The target is phosphoglycerate mutase from Lactococcus.

Target sequence: MKIYFVRHGKTQWNQERRLQGMTGDSPLLPEALVEIAALGDYLTDIKFDAIFSSPAKRAIDTATILSEHNHAPRDIVRKTELFEWNLGVFEGMLIEEAHQKDPENMAAFRHHPEQFWGNPIGAENLADVYRRFVRFMDWLSKQNYEHVLVVSHGAFLSSTIKLLTGTPIGELRPGGVGLANNTLSIVEYDGETYSLTHWNEKHGR

Starting nanobody, numbered sequentially along the chain: QVQLVESGGGLVQAGGSLRLSCAASGFSFKNSLIYWYRQAPGKEREWVAAIFTVNDSTEYADSVKGRFTISRDNAKNTVYLQMNSLKPEDTAVYYCYVVTSDDYWGQGTQVTVSA

Computed backbone of the complex, before any changes:
């Protein structure tokens, strides 16, 4: 099974450098729509057995455009397991303001998510996001799909994909999140092992 | 039946050692993220050590690095926390927390380090 992960296109809060997690939301930028369409054209000859998305509008809108540009369009199936990291009371805050308020914990979120402690702000920990990702992947592995498109978010995907595919727990984010908007990452499952074959790839212009 | 049973706590003098165990029954540690947490009286629960069972990679809180070692025995479905050079500040209830498609907390085991 090949699983095609896409981080949703660039949003207004991405451009403003605001924390955009599970509960915060902002629209896709107009230029992001063009970039998503180009990625969709790149993927157009892949017949997806299913298309899954985070329920967040920014992810649904991304998945919808990718599906519409495919020769074999499909309905988008929403999965709550694919939501972005819940950032609690920091949702909508400028990234710089959050770092000034809690520099050690926000540095941990950026570089050492295994050490991030979200409870005081109502945020998820790595354990919480890993649990819902594994729940989704275990369910997905039983569906006998060949090609699957999955649209989700940067902080969620960058930690969970890396961890499940065997990156050491202290090495998930050495340079930060490291997953850009509208990028393709491909995981292969052979019935036993998940392998990362493509990471953070931009396609189409 | 799913159970997660901690053991190995107790009273120890400063500078001493303890080995905590966390044994699972009714489920496997396959593809698991495993933490040891601790909670001292009147304080918030804090992480101590983590192991990821896919590759046995480990990480530690700064306060315990070099003194504590997390490990596992896959055949016994058990995770260990070897605690050396114990300090009074290490006094807490220690919890095993196992995460895969579900999550499981142990009941906790008391560690008391006397001056």
């Amino acid at each position: 099974m090949k699983i095609y992960f896409v981080r949703h296109g660039k949003t207004q809060w991405n451009q403003e450098r605001r924390l955009q997690g599970m509960t915060g939301d902002s629209p896709l930028l107009p230029e992001a729509l063009v970039e998503i369409a180009a990625l969709g054209d790149y993927l157009t000859d892949i017949k997806f057995d299913a298309i899954f998305s985070s329920p967040a509008k920014r992810a649904i809108d991304t998945a919808t455009i990718l599906s519409e540009h495919n020769h074999a369009p499909r309905d988008i199936v929403r999965k709550t397991e694919l939501f972005e990291w819940n950032l609690g009371v920091f949702e909508g805050m400028l990234i710089e303001e959050a770092h000034q308020k809690d520099p050690e914990n926000m540095a941990a979120f950026r570089h050492h998510p295994e050490q991030f402690w979200g409870n005081p702000i109502g945020a998820e920990n790595l354990a919480d996001v890993y649990r819902r990702f594994v729940r989704f992947m275990d369910w997905l592995s039983k569906q006998n799909y060949e090609h699957v498109l999955v649209v989700s978010h940067g902080a969620f995907l960058s930690s969970t994909i890396k961890l499940l595919t065997g990156t050491p727990i202290g090495e998930l984010r050495p340079g930060g999140v490291g997953l850009a908007n509208n990028t393709l990452s491909i995981v292969e499952y052979d019935g036993e092992t998940y392998s990362l074959t493509h990471w953070n790839e931009k396609h189409g212009r | 039946q799913v159970q997660l049973v901690e053991s190995g706590g107790g009273l120890v003098q400063a500078g001493g050692s303890l080995r905590l165990s966390c044994a699972a029954s009714g489920f496997s540690f396959k593809n698991s993220l495993i933490y040891w947490y601790r909670q001292a009286p009147g304080k918030e629960r804090e992480w101590v050590a983590a192991i990821f069972t896919v590759n046995d990679s480990t990480e530690y809180a700064d306060s315990v690095k070099g003194r504590f070692t997390i490990s596992r025995d896959n055949a016994k479905n058990t995770v260990y926390l070897q605690m050396n050079s114990l300090k009074p500040e290490d006094t807490a209830v220690y919890y095993c927390y196992v995460v895969t498609s579900d999550d499981y907390w142990g009941q906790g085991t008391q560690v008391t380090v006397s001056a």

All structures and binding effects here come from computation, not from measurement.

## Variant 1: L33S, F52V, E59Y

Together, L33S, F52V and E59Y are predicted to be strongly deleterious. In the starting design, our first baseline, L33 in CDR1 packs against the target's L126, A127, Y130 and I169. In CDR2, F52 rests on target Y130 and L163, and E59 on E114, I169 and G170. The variant has no reliable pose, plausibly because shrinking L33 and F52 hollows out a hydrophobic contact.

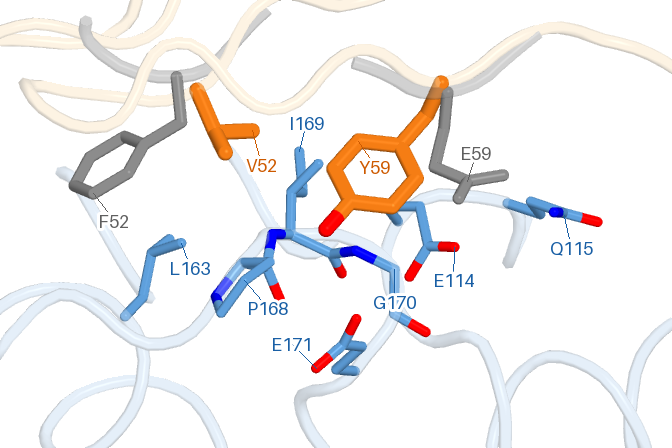
E59Y and F52V laid onto the earlier pose near target E114, L163 and I169, with old side chains gray, new ones orange and target residues blue. In every panel, a dashed line is a polar contact in that particular model; the discussion ignores those that don't recur across predictions.

## Variant 2: L33I, T58V, S101E

L33I, T58V and S101E also come out as strongly deleterious in the prediction. I33 keeps leucine's partners, and V58 in CDR2 grazes target I169 as threonine did. In CDR3, however, S101 packed against the target's helical V134 and R135 and hydrogen-bonded to R135 through its backbone, while E101 makes no lasting contact. Binder Y35 also loses its hydrogen bond to the backbone of target E114.

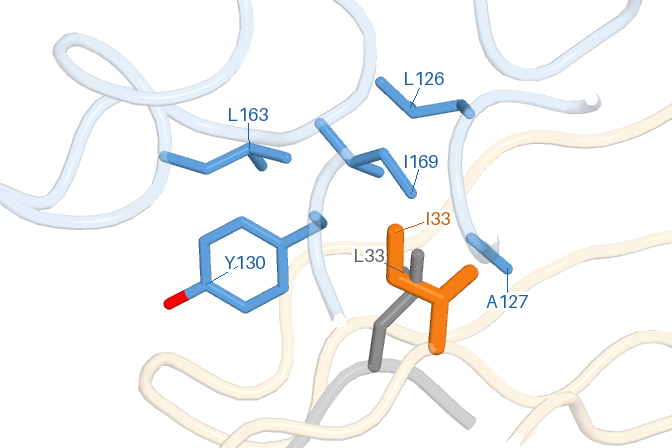
L33I beside target L126, A127, Y130 and I169.

## Variant 3: T58I, S101D

Pairing T58I with S101D is predicted to be highly deleterious. No dependable pose emerges to replace the light contact of binder T58 or the packing of S101. An acid might seem a good match for target R135, but target D138 is also nearby and could repel it.

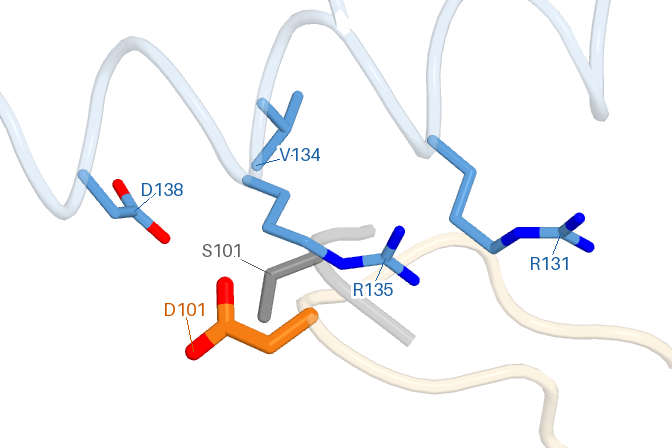
S101D among target R131, V134, R135 and D138.

## Variant 4: N31R, V54L, T58S

The combination of N31R, V54L and T58S is predicted to be beneficial. R31 in CDR1 keeps asparagine's backbone hydrogen bond to target Y130, and now also packs on Y194 and hydrogen-bonds to the backbone of E192. L54 in CDR2 brushes target L163 and L164 as well as G166, and S58 still just touches I169. Arginine's reach may help, though no mutation is isolated. All three enter the baseline.

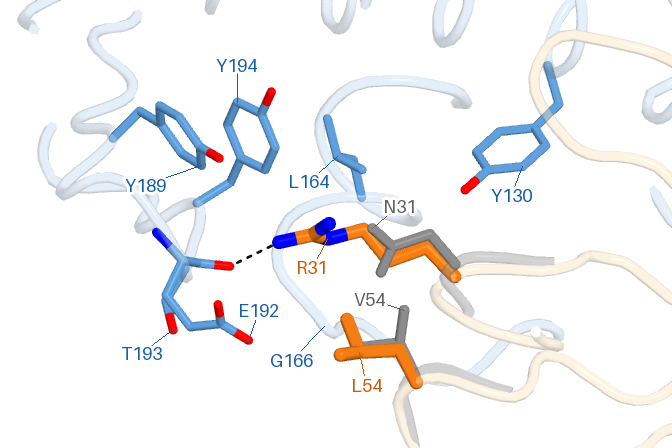
N31R and V54L near target Y130, L164, G166, E192 and Y194.

## Variant 5: K30A, R31L

K30A with R31L is predicted to be neutral. Binder K30 only skimmed target E192, and alanine makes no steady contact. L31 gives up target E192 and Y194 but packs on L164 and keeps the backbone bond to Y130, so hydrophobic packing may substitute for arginine's contacts. The baseline is unchanged.

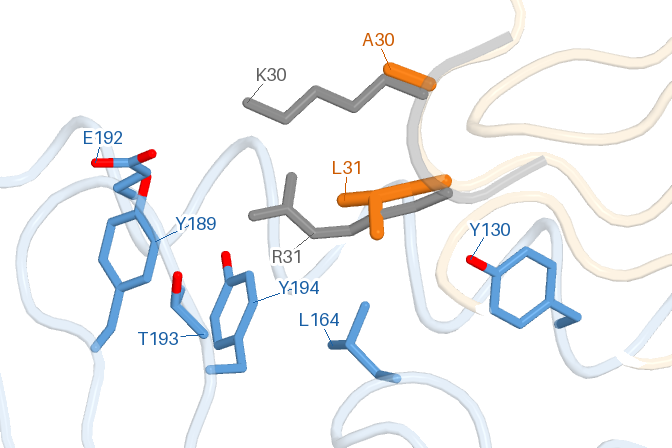
R31L and K30A near target Y130, L164, E192 and Y194.

## Variant 6: D56G, S101A

The prediction for D56G plus S101A is beneficial. Neither aspartate nor glycine at CDR2 position 56 holds a contact with the target. A101 packs on target V134 and R135 and keeps the backbone bond to R135, just as serine did, so the serine hydroxyl appears dispensable. These contacts do not explain the gain. Both mutations are carried forward.

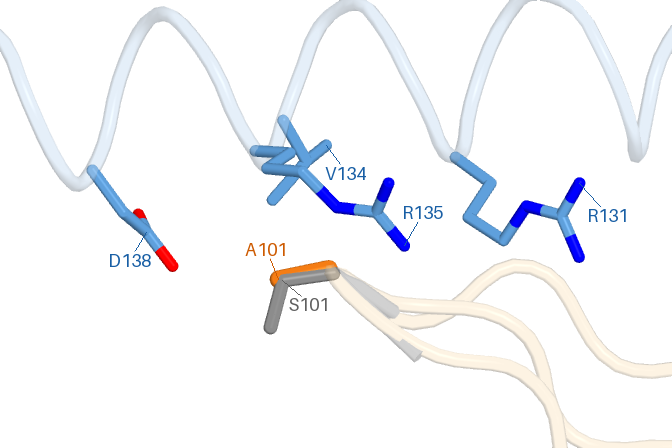
S101A against target V134 and R135.

## Variant 7: Y35D, A101P

Y35D and A101P together are predicted to be severely deleterious, and the complex cannot be placed with confidence. Binder Y35 packed on target E114 and hydrogen-bonded to its backbone; aspartate is much shorter and brings a like charge. Proline restricts the backbone and lacks an amide hydrogen, which could disturb the fit of position 101 against target R135.

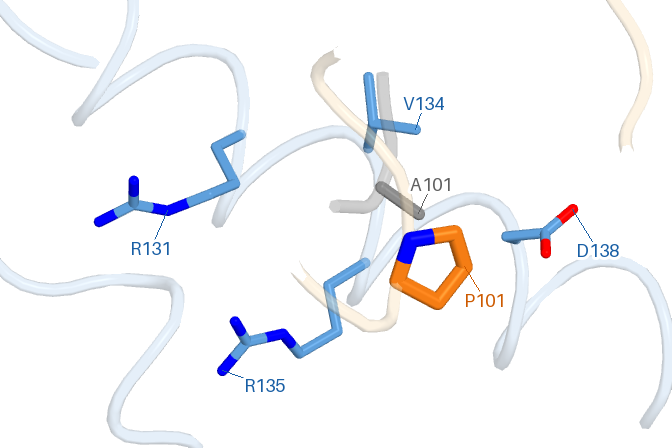
A101P near target R131, V134 and R135.

## Variant 8: L33V, Y97E, T100E

A large deleterious effect is predicted for L33V, Y97E and T100E. Binder L33 and the CDR3 residue Y97 both packed on target A127, while T100 lightly touched R131 and V134. With no trustworthy pose, we can only infer that a shorter side chain at 33 and a charge at 97 suit this nonpolar patch poorly.

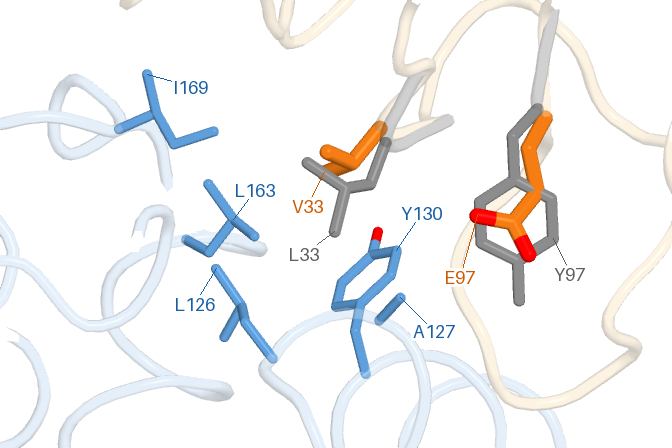
L33V and Y97E laid onto the earlier pose, near target L126, A127 and Y130.

## Variant 9: R31Y, S32A, D102N

R31Y, S32A and D102N are predicted to be neutral overall. Y31 reproduces arginine's baseline contacts with target Y130, L164, E192 and Y194, suggesting that positive charge is not required here. Binder position 32 stays out of contact. In CDR3, N102 loses aspartate's salt bridge to target R135, and A101 loses its backbone bond to that residue, with no apparent net cost. The baseline stays.

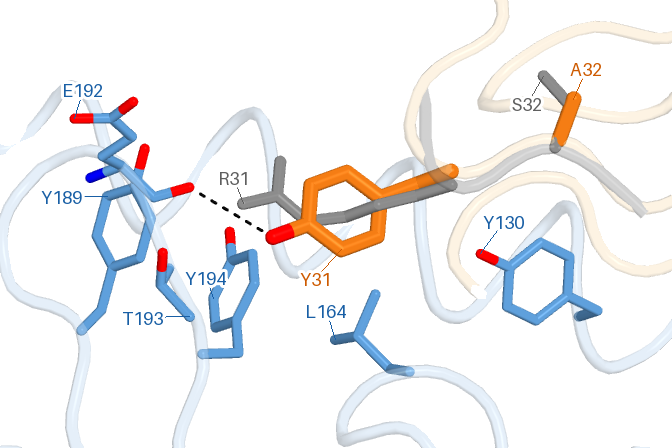
R31Y and S32A near target Y130, L164, E192 and Y194.

## Variant 10: S57K, S58H

Introducing S57K and S58H is predicted to be strongly deleterious. Binder S57 packed on target P168 and hydrogen-bonded to the backbone of I169, which S58 grazed. The variant yields no reliable pose. Larger side chains may crowd this close approach between CDR2 and the target loop.

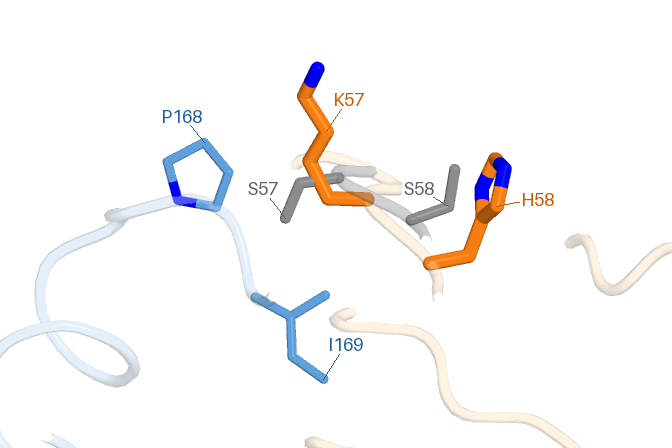
S57K and S58H beside target P168 and I169.

## Variant 11: L54I, E59F

L54I with E59F is predicted to be highly deleterious. I54 loses leucine's faint contact with target L164. Binder E59 sat against target E114 and G170, so removing the like-charge pairing looks attractive. But F59 packs on target L126, A127 and I169 instead, while binder L33 loses A127 and Y35 loses its bond to E114. The ring may be competing for surface its neighbors already use.

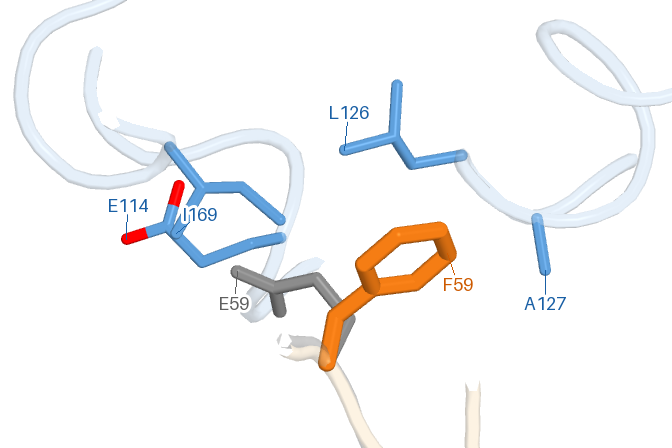
E59F near target E114, L126, A127 and I169, with the old binder laid onto the new pose.

## Variant 12: E59R, V99Y, A101Y

For E59R, V99Y and A101Y, the predicted effect is again strongly deleterious, with no convincing pose. Arginine could in principle pair with target E114. However, binder V99 fitted against target A127 and R131, and A101 against V134 and R135, where tyrosines may be too bulky. The charge reversal cannot be judged separately.

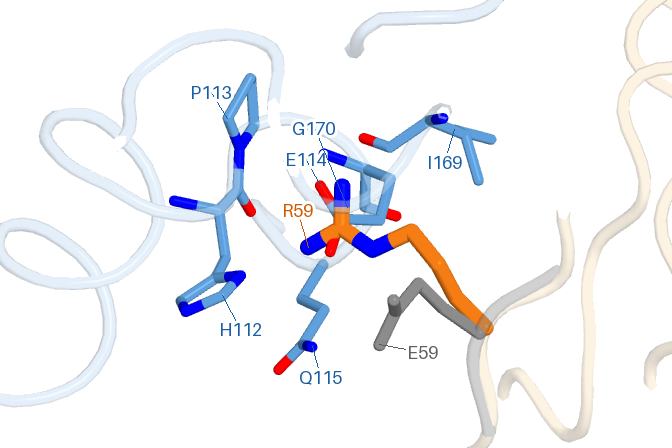
E59R laid onto the earlier pose, near target E114, Q115 and I169.

## Variant 13: R31L, F52M, N55D

R31L, F52M and N55D are predicted to be severely deleterious as a set. L31 now only brushes target Y130 and L164. M52 keeps target L163 but loses Y130, and D55 in CDR2 loses asparagine's hydrogen bond to the backbone of G166. Binder Y97 and D102 lose contacts too. Since variant 5 tolerated R31L, suspicion falls on the lost aromatic ring at 52 and hydrogen-bond donor at 55.

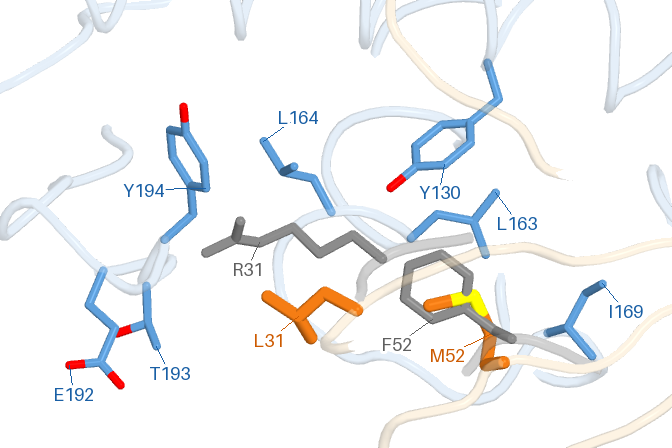
R31L and F52M near target Y130, L163, L164 and Y194.

## Variant 14: R31Y, N55R, Y97L

Combining R31Y, N55R and Y97L is predicted to be deleterious. Y31 keeps arginine's contacts and adds a hydrogen bond to the backbone of target Y194, and R55 still bonds to G166. L97, though, hardly reaches target A127, where tyrosine packed. Nearby packing rearranges, with binder L33 also leaving A127 while gaining L163. Thinner coverage of A127 may contribute to the loss.

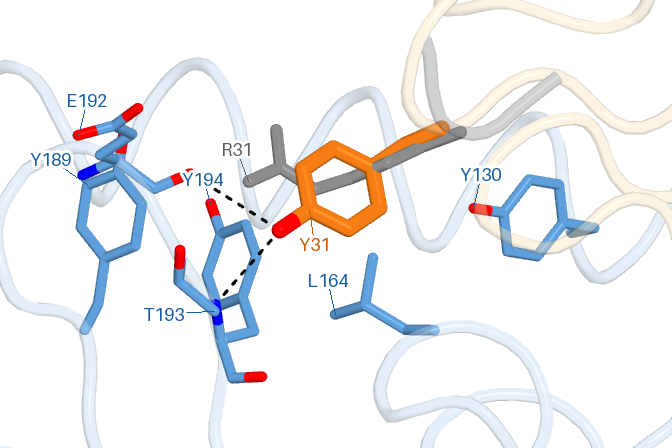
R31Y beside target Y130, L164, E192 and Y194.

## Variant 15: E59T, T100Y, A101E

E59T, T100Y and A101E carry a large deleterious effect in the prediction. T59 stays on target E114 and trades G170 for I169, and Y100 turns a light touch on R131 into packing. E101, however, loses alanine's packing and backbone bond, barely reaching target R135, and binder D102 loses its salt bridge. As in variant 2, glutamate appears to fit this helix poorly.

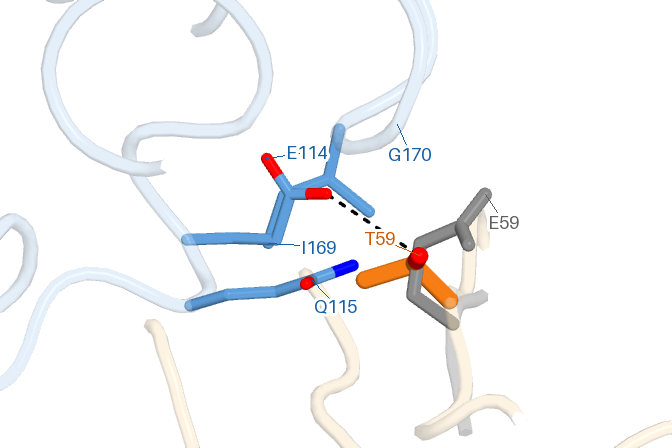
E59T near target E114, Q115, I169 and G170.

## Variant 16: N55L, D103Q

The pair N55L and D103Q is predicted to be deleterious. L55 packs on target G166 but cannot make asparagine's hydrogen bond. Q103 in CDR3 still packs on target R131 but lacks the charge for aspartate's salt bridge. Either lost polar interaction could be responsible.

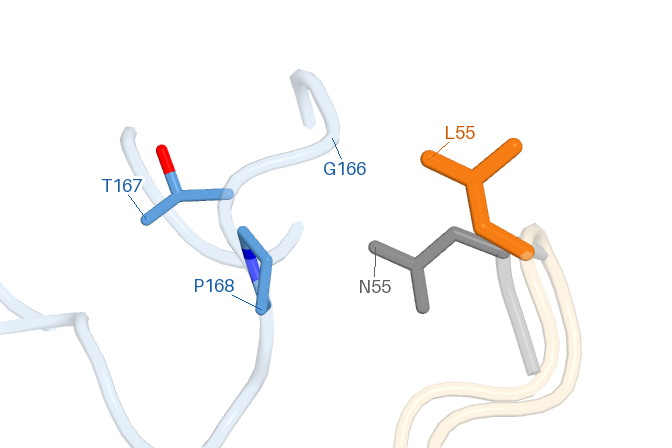
N55L beside target G166, T167 and P168.

## Variant 17: R31M, E59L

R31M with E59L is predicted to be strongly deleterious. The pose shifts, and M31 only skims target E192 and Y194, losing arginine's hydrogen bonds. L59 stays on target E114 but extends to L126, A127 and I169. Binder L33 loses L126 and A127, and Y35 swaps its bond to E114 for bonds to the backbone of A127 and R131. As in variant 11, a hydrophobic residue at 59 may displace its neighbors.

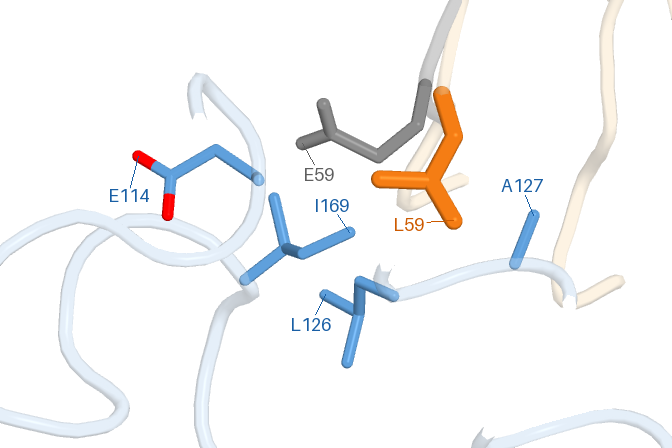
E59L near target E114, L126, A127 and I169, with the old binder laid onto the new pose.

## What this target wants

The best design is variant 6, carrying N31R, V54L, D56G, T58S and S101A. It is predicted to be far better than the start, with a confidently modelled interface.

Final sequence: QVQLVESGGGLVQAGGSLRLSCAASGFSFKRSLIYWYRQAPGKEREWVAAIFTLNGSSEYADSVKGRFTISRDNAKNTVYLQMNSLKPEDTAVYYCYVVTADDYWGQGTQVTVSA

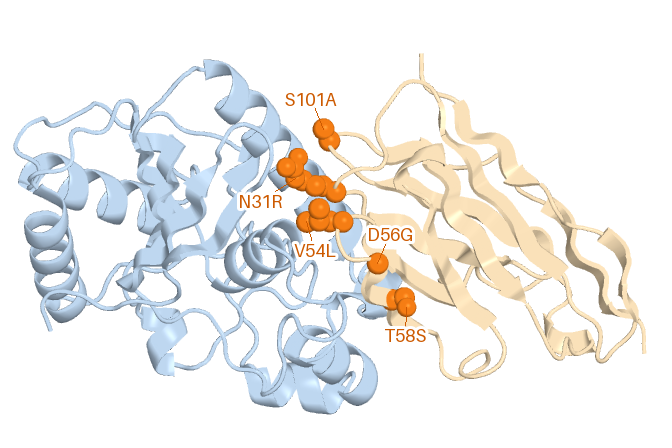
The whole final complex, with the target pale blue, the binder pale orange and the side chains that differ from the start as orange spheres.

Every variant combined mutations, so lessons about single positions are inferences. The predictions favor a hydrophobic center of binder L33, F52, Y97 and V99 over target L126, A127, Y130 and L163. Binder Y35 bonds to the backbone of target E114, while framework Y37 and W47 rest on W117 and Q115.

Around that center, they favor arginine or tyrosine at binder position 31, with leucine tolerated in one setting, a hydrogen-bond donor at 55, and a small serine at 57 against the target loop. In CDR3, they favor a small residue such as alanine at 101 and keeping D103 opposite target R131. The salt bridge from D102 appears more negotiable.

The predictions argue against trimming or charging the hydrophobic center, enlarging 57 and 58, or putting acids, proline or tyrosine at 101. They also favor keeping binder E59 despite its like-charged neighbor, target E114: every variant that replaced it is predicted to be much worse, though always alongside other mutations.